# Fitting a nanobody to a multi-sensor hybrid histidine kinase

The target sequence, from a Pseudomonadota multi-sensor hybrid histidine kinase: MSDADLNLLPLIDDEVIVELRDVMEDGFAELINIFLQDLPVQIEQLQGAIAQGNADDLYRVAHKLKSGCGSIGAPRLTELVRRLEQAGRQKTLEGAVELLRQAETVAGETVAGLQAQLN

The starting nanobody: QVQLQESGGGLVQAGGSLRLSCAASGTLSSNYTMGWYRQAPGKERELVAGINKFGSTKYADSVKGRFTISRDNAKNTVYLQMNSLKPEDTAVYYCAVDLNVFLDDSPLWDYWGQGTQVTVSS

Folding the sequences together gives this model.
């Protein structure tokens, strides 16, 4: 059910990318590279928060990652991170390990899509 | 860890100007957003101005045209130039840092300064 809903969301939203290029101009590549540089660190922080049962850290890290994902046009990753944020906000970490596993898979696909935008 | 130190507060007459500074120390890249908040006695803390890595700014309506936020990435310092000060601007002014360069309607601030008092007399 939710996996099927996720697959309806694109990995990369081309309209967001076009708008981001227009707004950022020379800064486009820098912004994408900042996101790519931060992403593995943020994923590691999500893992740590879930392992420690730290719902507040889960919320805080997911919130910041969600804003990045939305800003660079990654709606599928955005939705998974939104669900992680909600788990942290509601202090209900049941299922967060599986959400993170899905987010890691989609993050790898998203990285490939974003790197293509830099070539 | 990052530490924030505000300076430049004080007593000034209405119509006057002050320049606040917020210097960040510790391990900090330029990949952050900084904001100035203020809290008047008996009121909730409110956003005054914010600036991101790329120089994009936001201002509270009550200060637009009078206050200017700027940043010096080399010094990890953000400034708030406050002109045409009014008694209503009297408050403790706090700086805050969000370790995030992306737009966020509801930032989660990672670090806060101790605050500096600004008092505008009639």
């Amino acid at each position: 059910m939710s996996d099927a809903d996720l697959n309806l969301l694109p990995l990369i939203d081309d309209e967001v990318i076009v708008e981001l290029r227009d707004v950022m101009e020379d800064g486009f590549a820098e912004l994408i590279n900042i996101f790519l540089q931060d992403l593995p660190v943020q994923i590691e922080q999500l893992q740590g928060a879930i392992a420690q049962g730290n719902a507040d850290d889960l919320y805080r890290v997911a919130h910041k990652l969600k804003s990045g994902c939305g800003s660079i046009g990654a709606p599928r990753l955005t939705e998974l991170v939104r669900r992680l944020e909600q788990a942290g906000r509601q202090k209900t970490l049941e299922g967060a390990v599986e959400l993170l596993r899905q987010a890691e898979t989609v993050a790898g696909e998203t990285v490939a899509g974003l790197q293509a935008q830099l070539n | 860890q990052v530490q924030l130190q505000e300076s430049g507060g004080g007593l000034v007459q209405a119509g006057g100007s002050l320049r606040l500074s917020c210097a960040a120390s510790g391990t900090l890249s330029s990949n952050y957003t900084m904001g100035w908040y203020r809290q008047a006695p008996g009121k909730e803390r409110e956003l005054v101005a914010g600036i991101n890595k790329f120089g994009s700014t936001k201002y509270a309506d009550s200060v637009k045209g009078r206050f200017t936020i700027s940043r010096d990435n080399a010094k990890n310092t953000v400034y708030l130039q406050m002109n045409s000060l009014k008694p209503e601007d009297t408050a403790v002014y706090y700086c805050a840092v969000d370790l995030n360069v992306f737009l966020d309607d509801s930032p989660l601030w990672d670090y806060w300064g101790q605050g500096t008092q600004v008092t505008v007399s009639s």

The site lies on the target's helices. Target Met24, Leu31, Ile34, Phe35 and Ile72 offer a nonpolar surface, while Glu30, Arg60, His63, Lys64 and Ser67 offer charged or polar partners. The binder reaches them with its CDR loops, chiefly CDR3. Numbering is sequential along each chain and follows no antibody scheme.

Every structure and binding effect here is computed, not measured. Each design is compared with the parent, the best design so far.

## Ser106Gly

Binder Ser106, in CDR3, makes a backbone hydrogen bond to target His63. Would glycine here make the nanobody bind less well?

Yes, far less well, by prediction. No reliable pose emerges, and serine stays. Glycine's flexibility may unsettle this parent's loop.

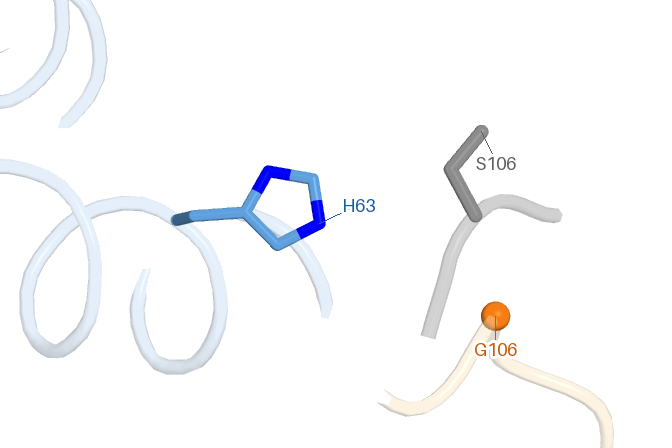
Ser106Gly beside target His63, with the old side chain gray, the new residue orange and the target blue. In every panel, a dashed line is a polar contact in that particular model; only those that persist from model to model count as bonds in the text.

## Phe54Leu

In CDR2, binder Phe54 rests against target Met24, Glu30 and Leu31. Does a swap to leucine help or harm binding?

It harms predicted binding greatly, leaving the binder's placement uncertain, so the parent stands. Leucine is also nonpolar, but perhaps cannot replace the ring's broad face.

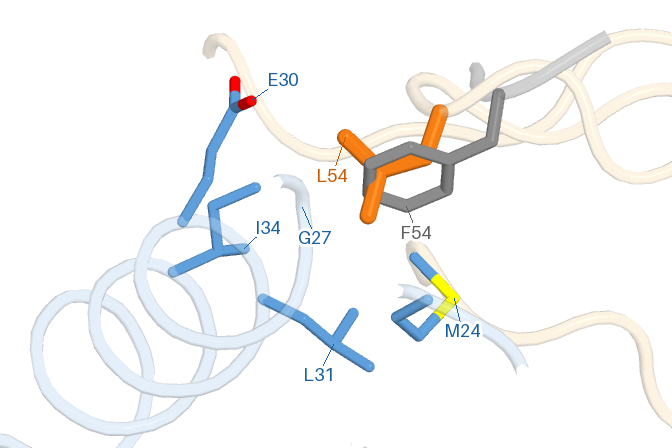
Phe54Leu among target Met24, Gly27, Glu30, Leu31 and Ile34.

## Thr33Ser

Binder Thr33, in CDR1, has no lasting contact with the target. With serine there, would you expect a stronger or weaker binder?

Weaker, as computed, and the parent is unchanged. Serine makes no steady contact either, while binder Asp104 gains a hydrogen bond to target Ser67. The contacts do not explain the decline.

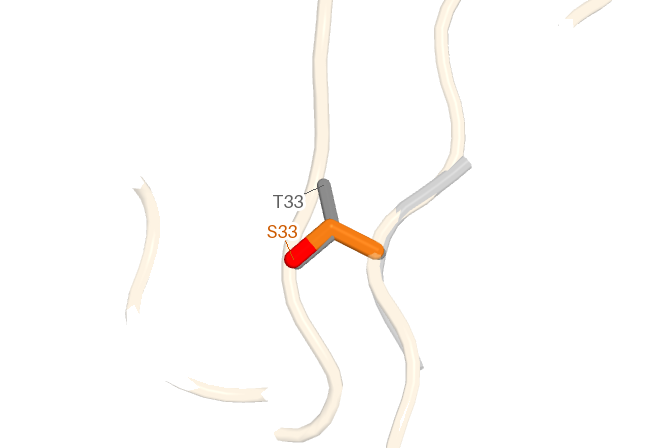
Thr33Ser, with no target residue near enough to draw.

## Leu99Phe and Phe102Asp

In CDR3, binder Leu99 grazes target Lys64, and binder Phe102 nestles among target Leu31, Phe35, Gly68, Ser71 and Ile72. Would phenylalanine at 99 with aspartate at 102 bind less well?

Yes, the prediction is far worse, with no dependable pose, and neither swap is kept. Burying a charge in largely nonpolar surroundings is probably costly, though either swap could contribute.

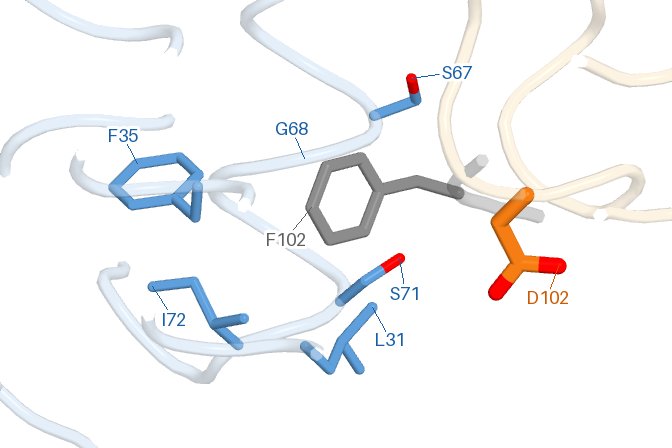
Phe102Asp laid onto the parent's pose, among target Leu31, Phe35, Gly68, Ser71 and Ile72.

## Phe102Leu and Ser106Tyr

This design puts leucine in that same Phe102 niche, and tyrosine where binder Ser106 bonds to target His63. Does the pair help or harm?

It harms modelled binding severely and is dropped. No convincing complex forms. Leucine may underfill the niche, or tyrosine may crowd the loop; the effects cannot be separated.

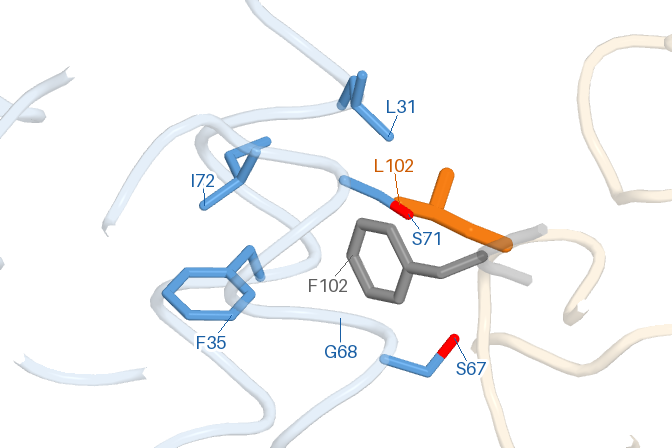
Phe102Leu among target Leu31, Phe35, Gly68, Ser71 and Ile72.

## Phe54Val

Suppose valine replaces the binder's Phe54 ring against target Met24, Glu30 and Leu31. Is the result stronger or weaker?

Much weaker in prediction, without a trustworthy pose, so phenylalanine remains. Taken with leucine, this suggests that the position needs size or aromatic shape as well as nonpolar character.

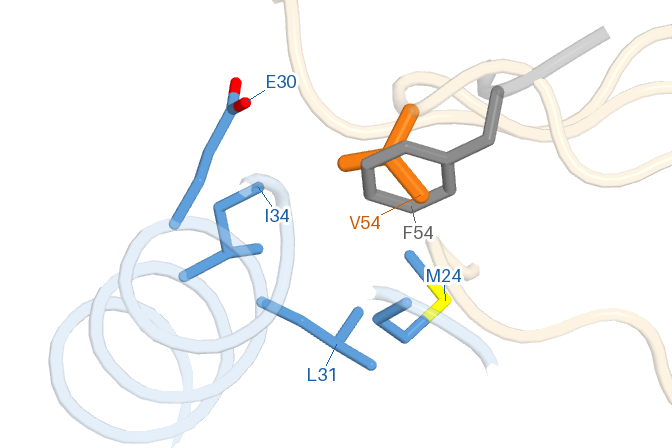
Phe54Val beside target Met24, Glu30, Leu31 and Ile34.

## Leu108Asn

Binder Leu108, in CDR3, lies against target Tyr59, Arg60 and His63, with a backbone hydrogen bond to Lys64. Would an asparagine variant bind less well?

Yes, computed binding falls sharply, the pose is unresolved, and the parent stands. In this loop, a polar amide may be a poor substitute for leucine's packing.

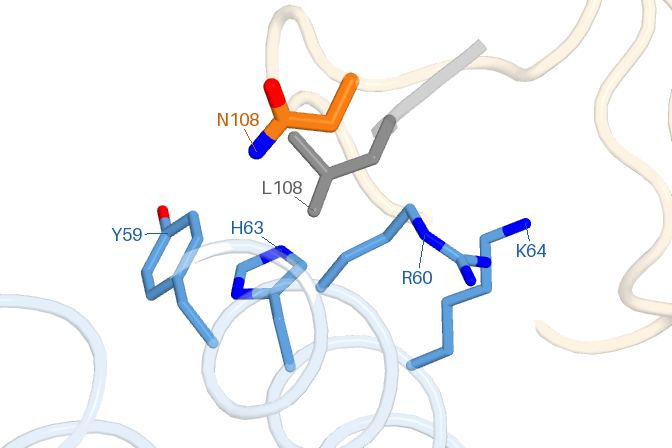
Leu108Asn beside target Tyr59, Arg60, His63 and Lys64.

## Thr33Ser, Ser56Leu, Leu103Pro and Leu108Thr

Binder Thr33 in CDR1 and Ser56 in CDR2 lack steady target contacts. In CDR3, Leu103 brushes target Ser71, while Leu108 meets target Tyr59, Arg60, His63 and Lys64. Do serine, leucine, proline and threonine, respectively, help or harm?

Together they help predicted binding, and this design becomes the parent. Leu56 now leans on target Met24, and Pro103 makes a backbone hydrogen bond to target Ser67. Ser33 still lacks steady contact, and Thr108 only skims target Lys64.

Elsewhere, binder Phe54 adds contact with target Gly27 and Ile34. Binder Asp104 trades its hydrogen bond to His63 for a salt bridge to Lys64, and binder Asp110 loses its bridges to Arg60 and Lys64. Added nonpolar packing and a proline-stiffened loop may outweigh the losses, but no single swap can take the credit.

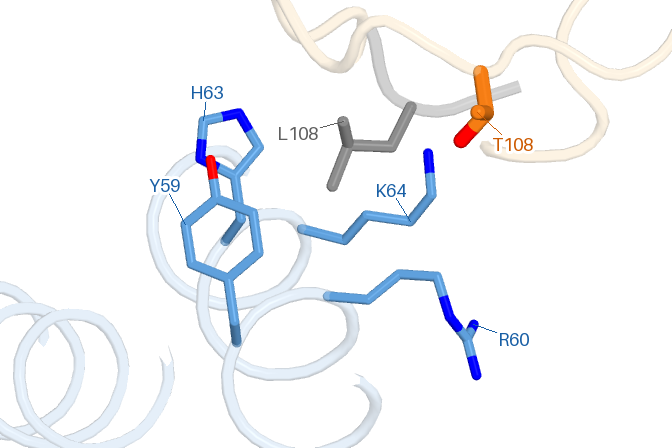
Leu108Thr beside target Tyr59, Arg60, His63 and Lys64.

## Phe102Tyr

Binder Phe102 still sits among target Leu31, Phe35, Gly68, Ser71 and Ile72. If tyrosine adds a hydroxyl to the ring, is the binder stronger or weaker?

Far weaker, by computation, and the swap is discarded. Tyrosine hydrogen-bonds to the backbone of Leu31 and Phe35 but loses touch with Ile72. The new bonds probably fail to repay the cost of burying a hydroxyl and disturbing the fit.

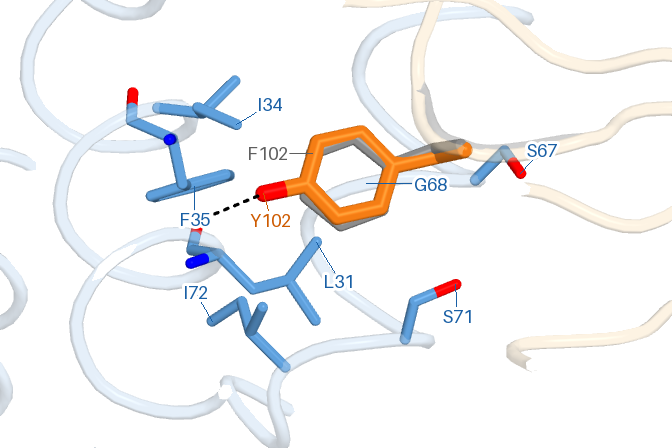
Phe102Tyr among target Leu31, Phe35, Gly68, Ser71 and Ile72.

## Asn31Leu, Lys53Asn, Phe102Tyr and Ser106Thr

Binder Asn31 in CDR1 touches target Ile34, and Lys53 in CDR2 forms a salt bridge with target Glu30. Phe102 fills its niche, while Ser106 now only grazes target His63 and Lys64. Would leucine, asparagine, tyrosine and threonine, in that order, bind less well?

Yes, far less well in prediction, with no credible pose, so none is kept. Tyrosine is already damaging alone, and removing the charge that pairs with Glu30 may add to the cost.

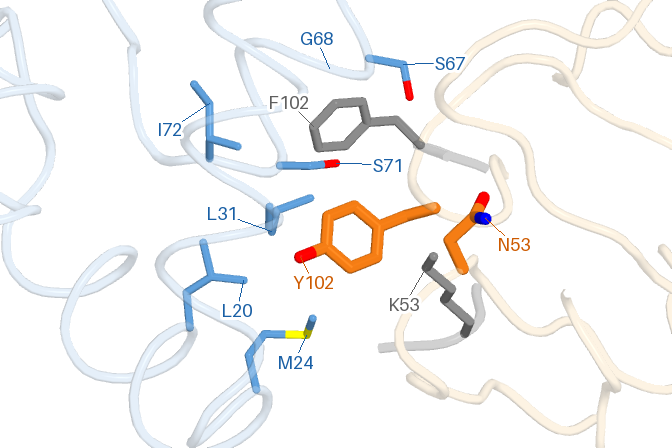
Phe102Tyr and Lys53Asn, with target residues including Leu20, Met24, Leu31, Ser71 and Ile72.

## Lys58Ile

Binder Lys58, in CDR2, has no steady partner on the target. Does isoleucine help or harm?

It helps modelled binding and joins the parent. Isoleucine finds no steady partner either, so the contacts leave this gain unexplained.

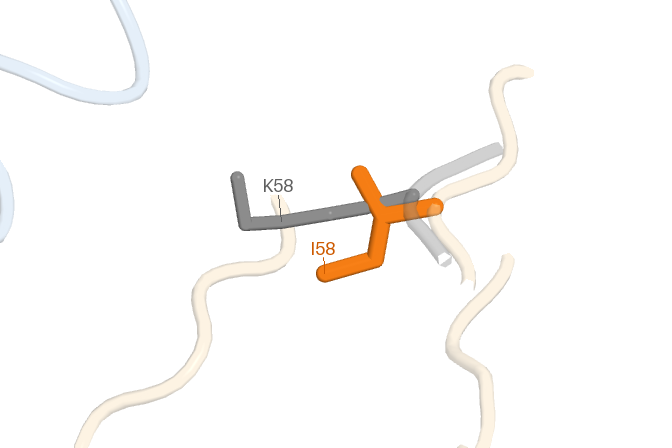
Lys58Ile, with no target residue close enough to show.

## Asp104Tyr

Binder Asp104, in CDR3, rests on target His63 and pairs with the charge of Lys64. Would tyrosine give a stronger or weaker binder?

A much weaker one, as predicted, so aspartate stays. Tyrosine hydrogen-bonds to target Asp38 and lies against Asp38, Lys64 and Gly68. However, binder Asp98 also loses its salt bridge to Lys64, and binder Phe54 leaves Ile34. Depriving Lys64 of its acidic partners is a likely cause.

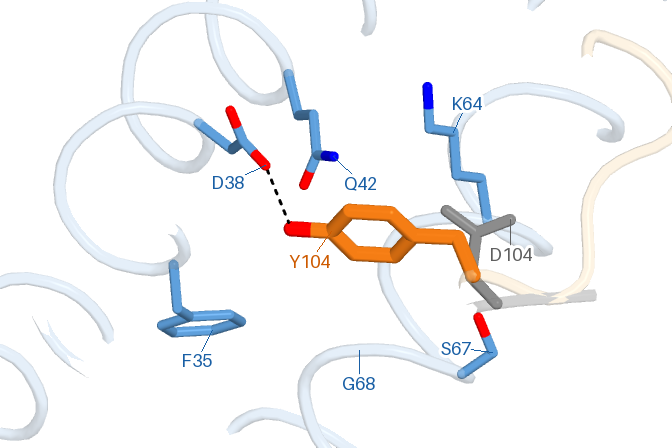
Asp104Tyr, with the parent laid onto the new pose, near target Phe35, Asp38, Lys64 and Gly68.

## Val101Pro

Binder Val101, in CDR3, touches target Leu31 and Ile34. Would a proline variant bind less well?

Yes, predicted binding declines, and valine is retained. Proline keeps Ile34 but loses Leu31, perhaps because its ring curls back onto the backbone and restricts the loop.

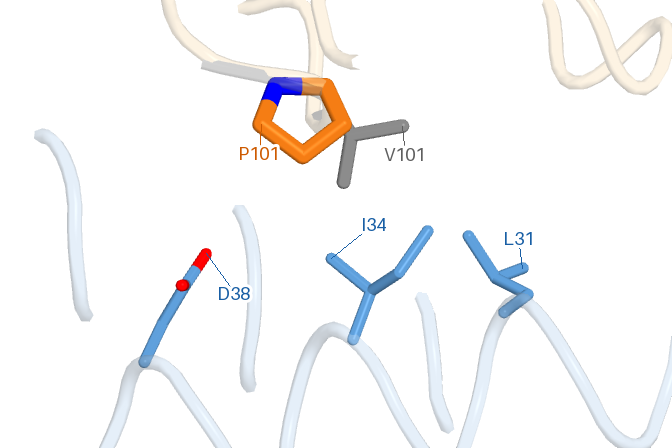
Val101Pro near target Leu31, Ile34 and Asp38.

## Gly55Met and Ser106Gly

Binder Gly55, in CDR2, lightly touches target Val23 and Met24, as Ser106 does target His63 and Lys64. Do methionine at 55 and glycine at 106 help or harm?

They help computed binding, and both are carried forward. Met55 only brushes Met24, Gly106 makes a backbone hydrogen bond to His63, and binder Thr108 settles against target Arg60. Glycine, harmful in the starting design, may suit the remodelled CDR3, although its effect cannot be separated from methionine's.

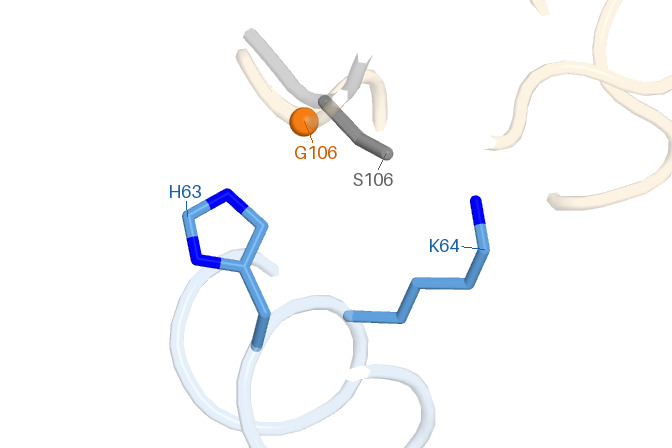
Ser106Gly beside target His63 and Lys64.

## Asn52Lys

Binder Asn52, in CDR2, just reaches target Leu31. With lysine there, would you expect stronger or weaker binding?

Far weaker, the prediction says, with no settled pose, so asparagine stays. A long, charged side chain may fit poorly beside the nonpolar patch.

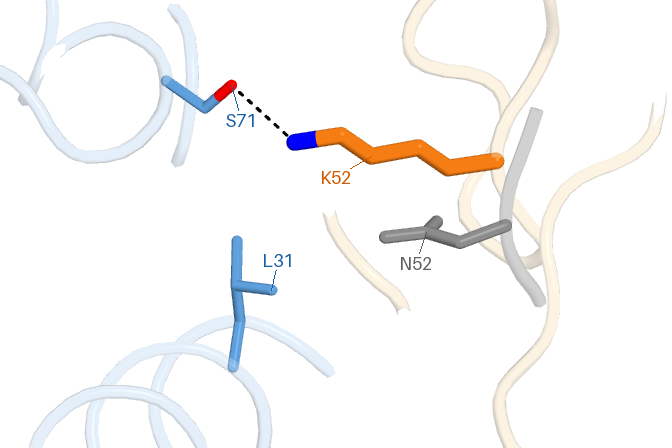
Asn52Lys near target Leu31 and Ser71.

## What the target wants

The best design carries Thr33Ser, Gly55Met, Ser56Leu, Lys58Ile, Leu103Pro, Ser106Gly and Leu108Thr. It has a confidently modelled interface and is predicted to bind far better than the start.

Its sequence: QVQLQESGGGLVQAGGSLRLSCAASGTLSSNYSMGWYRQAPGKERELVAGINKFMLTIYADSVKGRFTISRDNAKNTVYLQMNSLKPEDTAVYYCAVDLNVFPDDGPTWDYWGQGTQVTVSS

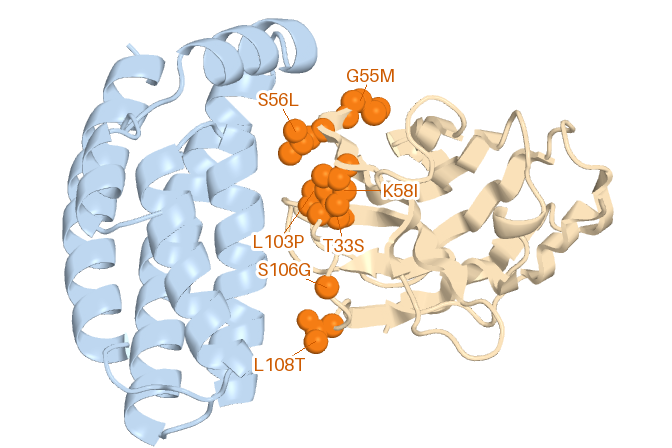
The whole final complex, target pale blue and binder pale orange, with side chains that differ from the start as orange spheres.

The predictions favor a nonpolar core. Phenylalanine at binder 102 fits among target Leu31, Phe35, Gly68, Ser71 and Ile72, and phenylalanine at 54 covers the surface around target Met24, Leu31 and Ile34. Binder Val101 and Leu56 extend that packing.

Around the core, the favored design matches charges: binder Asp98 and Asp104 with target Lys64, and binder Lys53 with target Glu30. Its CDR3 also hydrogen-bonds to target Ser67 through Pro103, and to target His63 through Asp105 and Gly106.

The predictions disfavor smaller aliphatic residues at binder 54, a hydroxyl or probably a charge at 102, tyrosine at 104, proline at 101, lysine at 52 and, in the starting loop, asparagine at 108. They also favor judging swaps in context, since Thr33Ser and Ser106Gly each harm the start alone yet belong to combinations that improve predicted binding.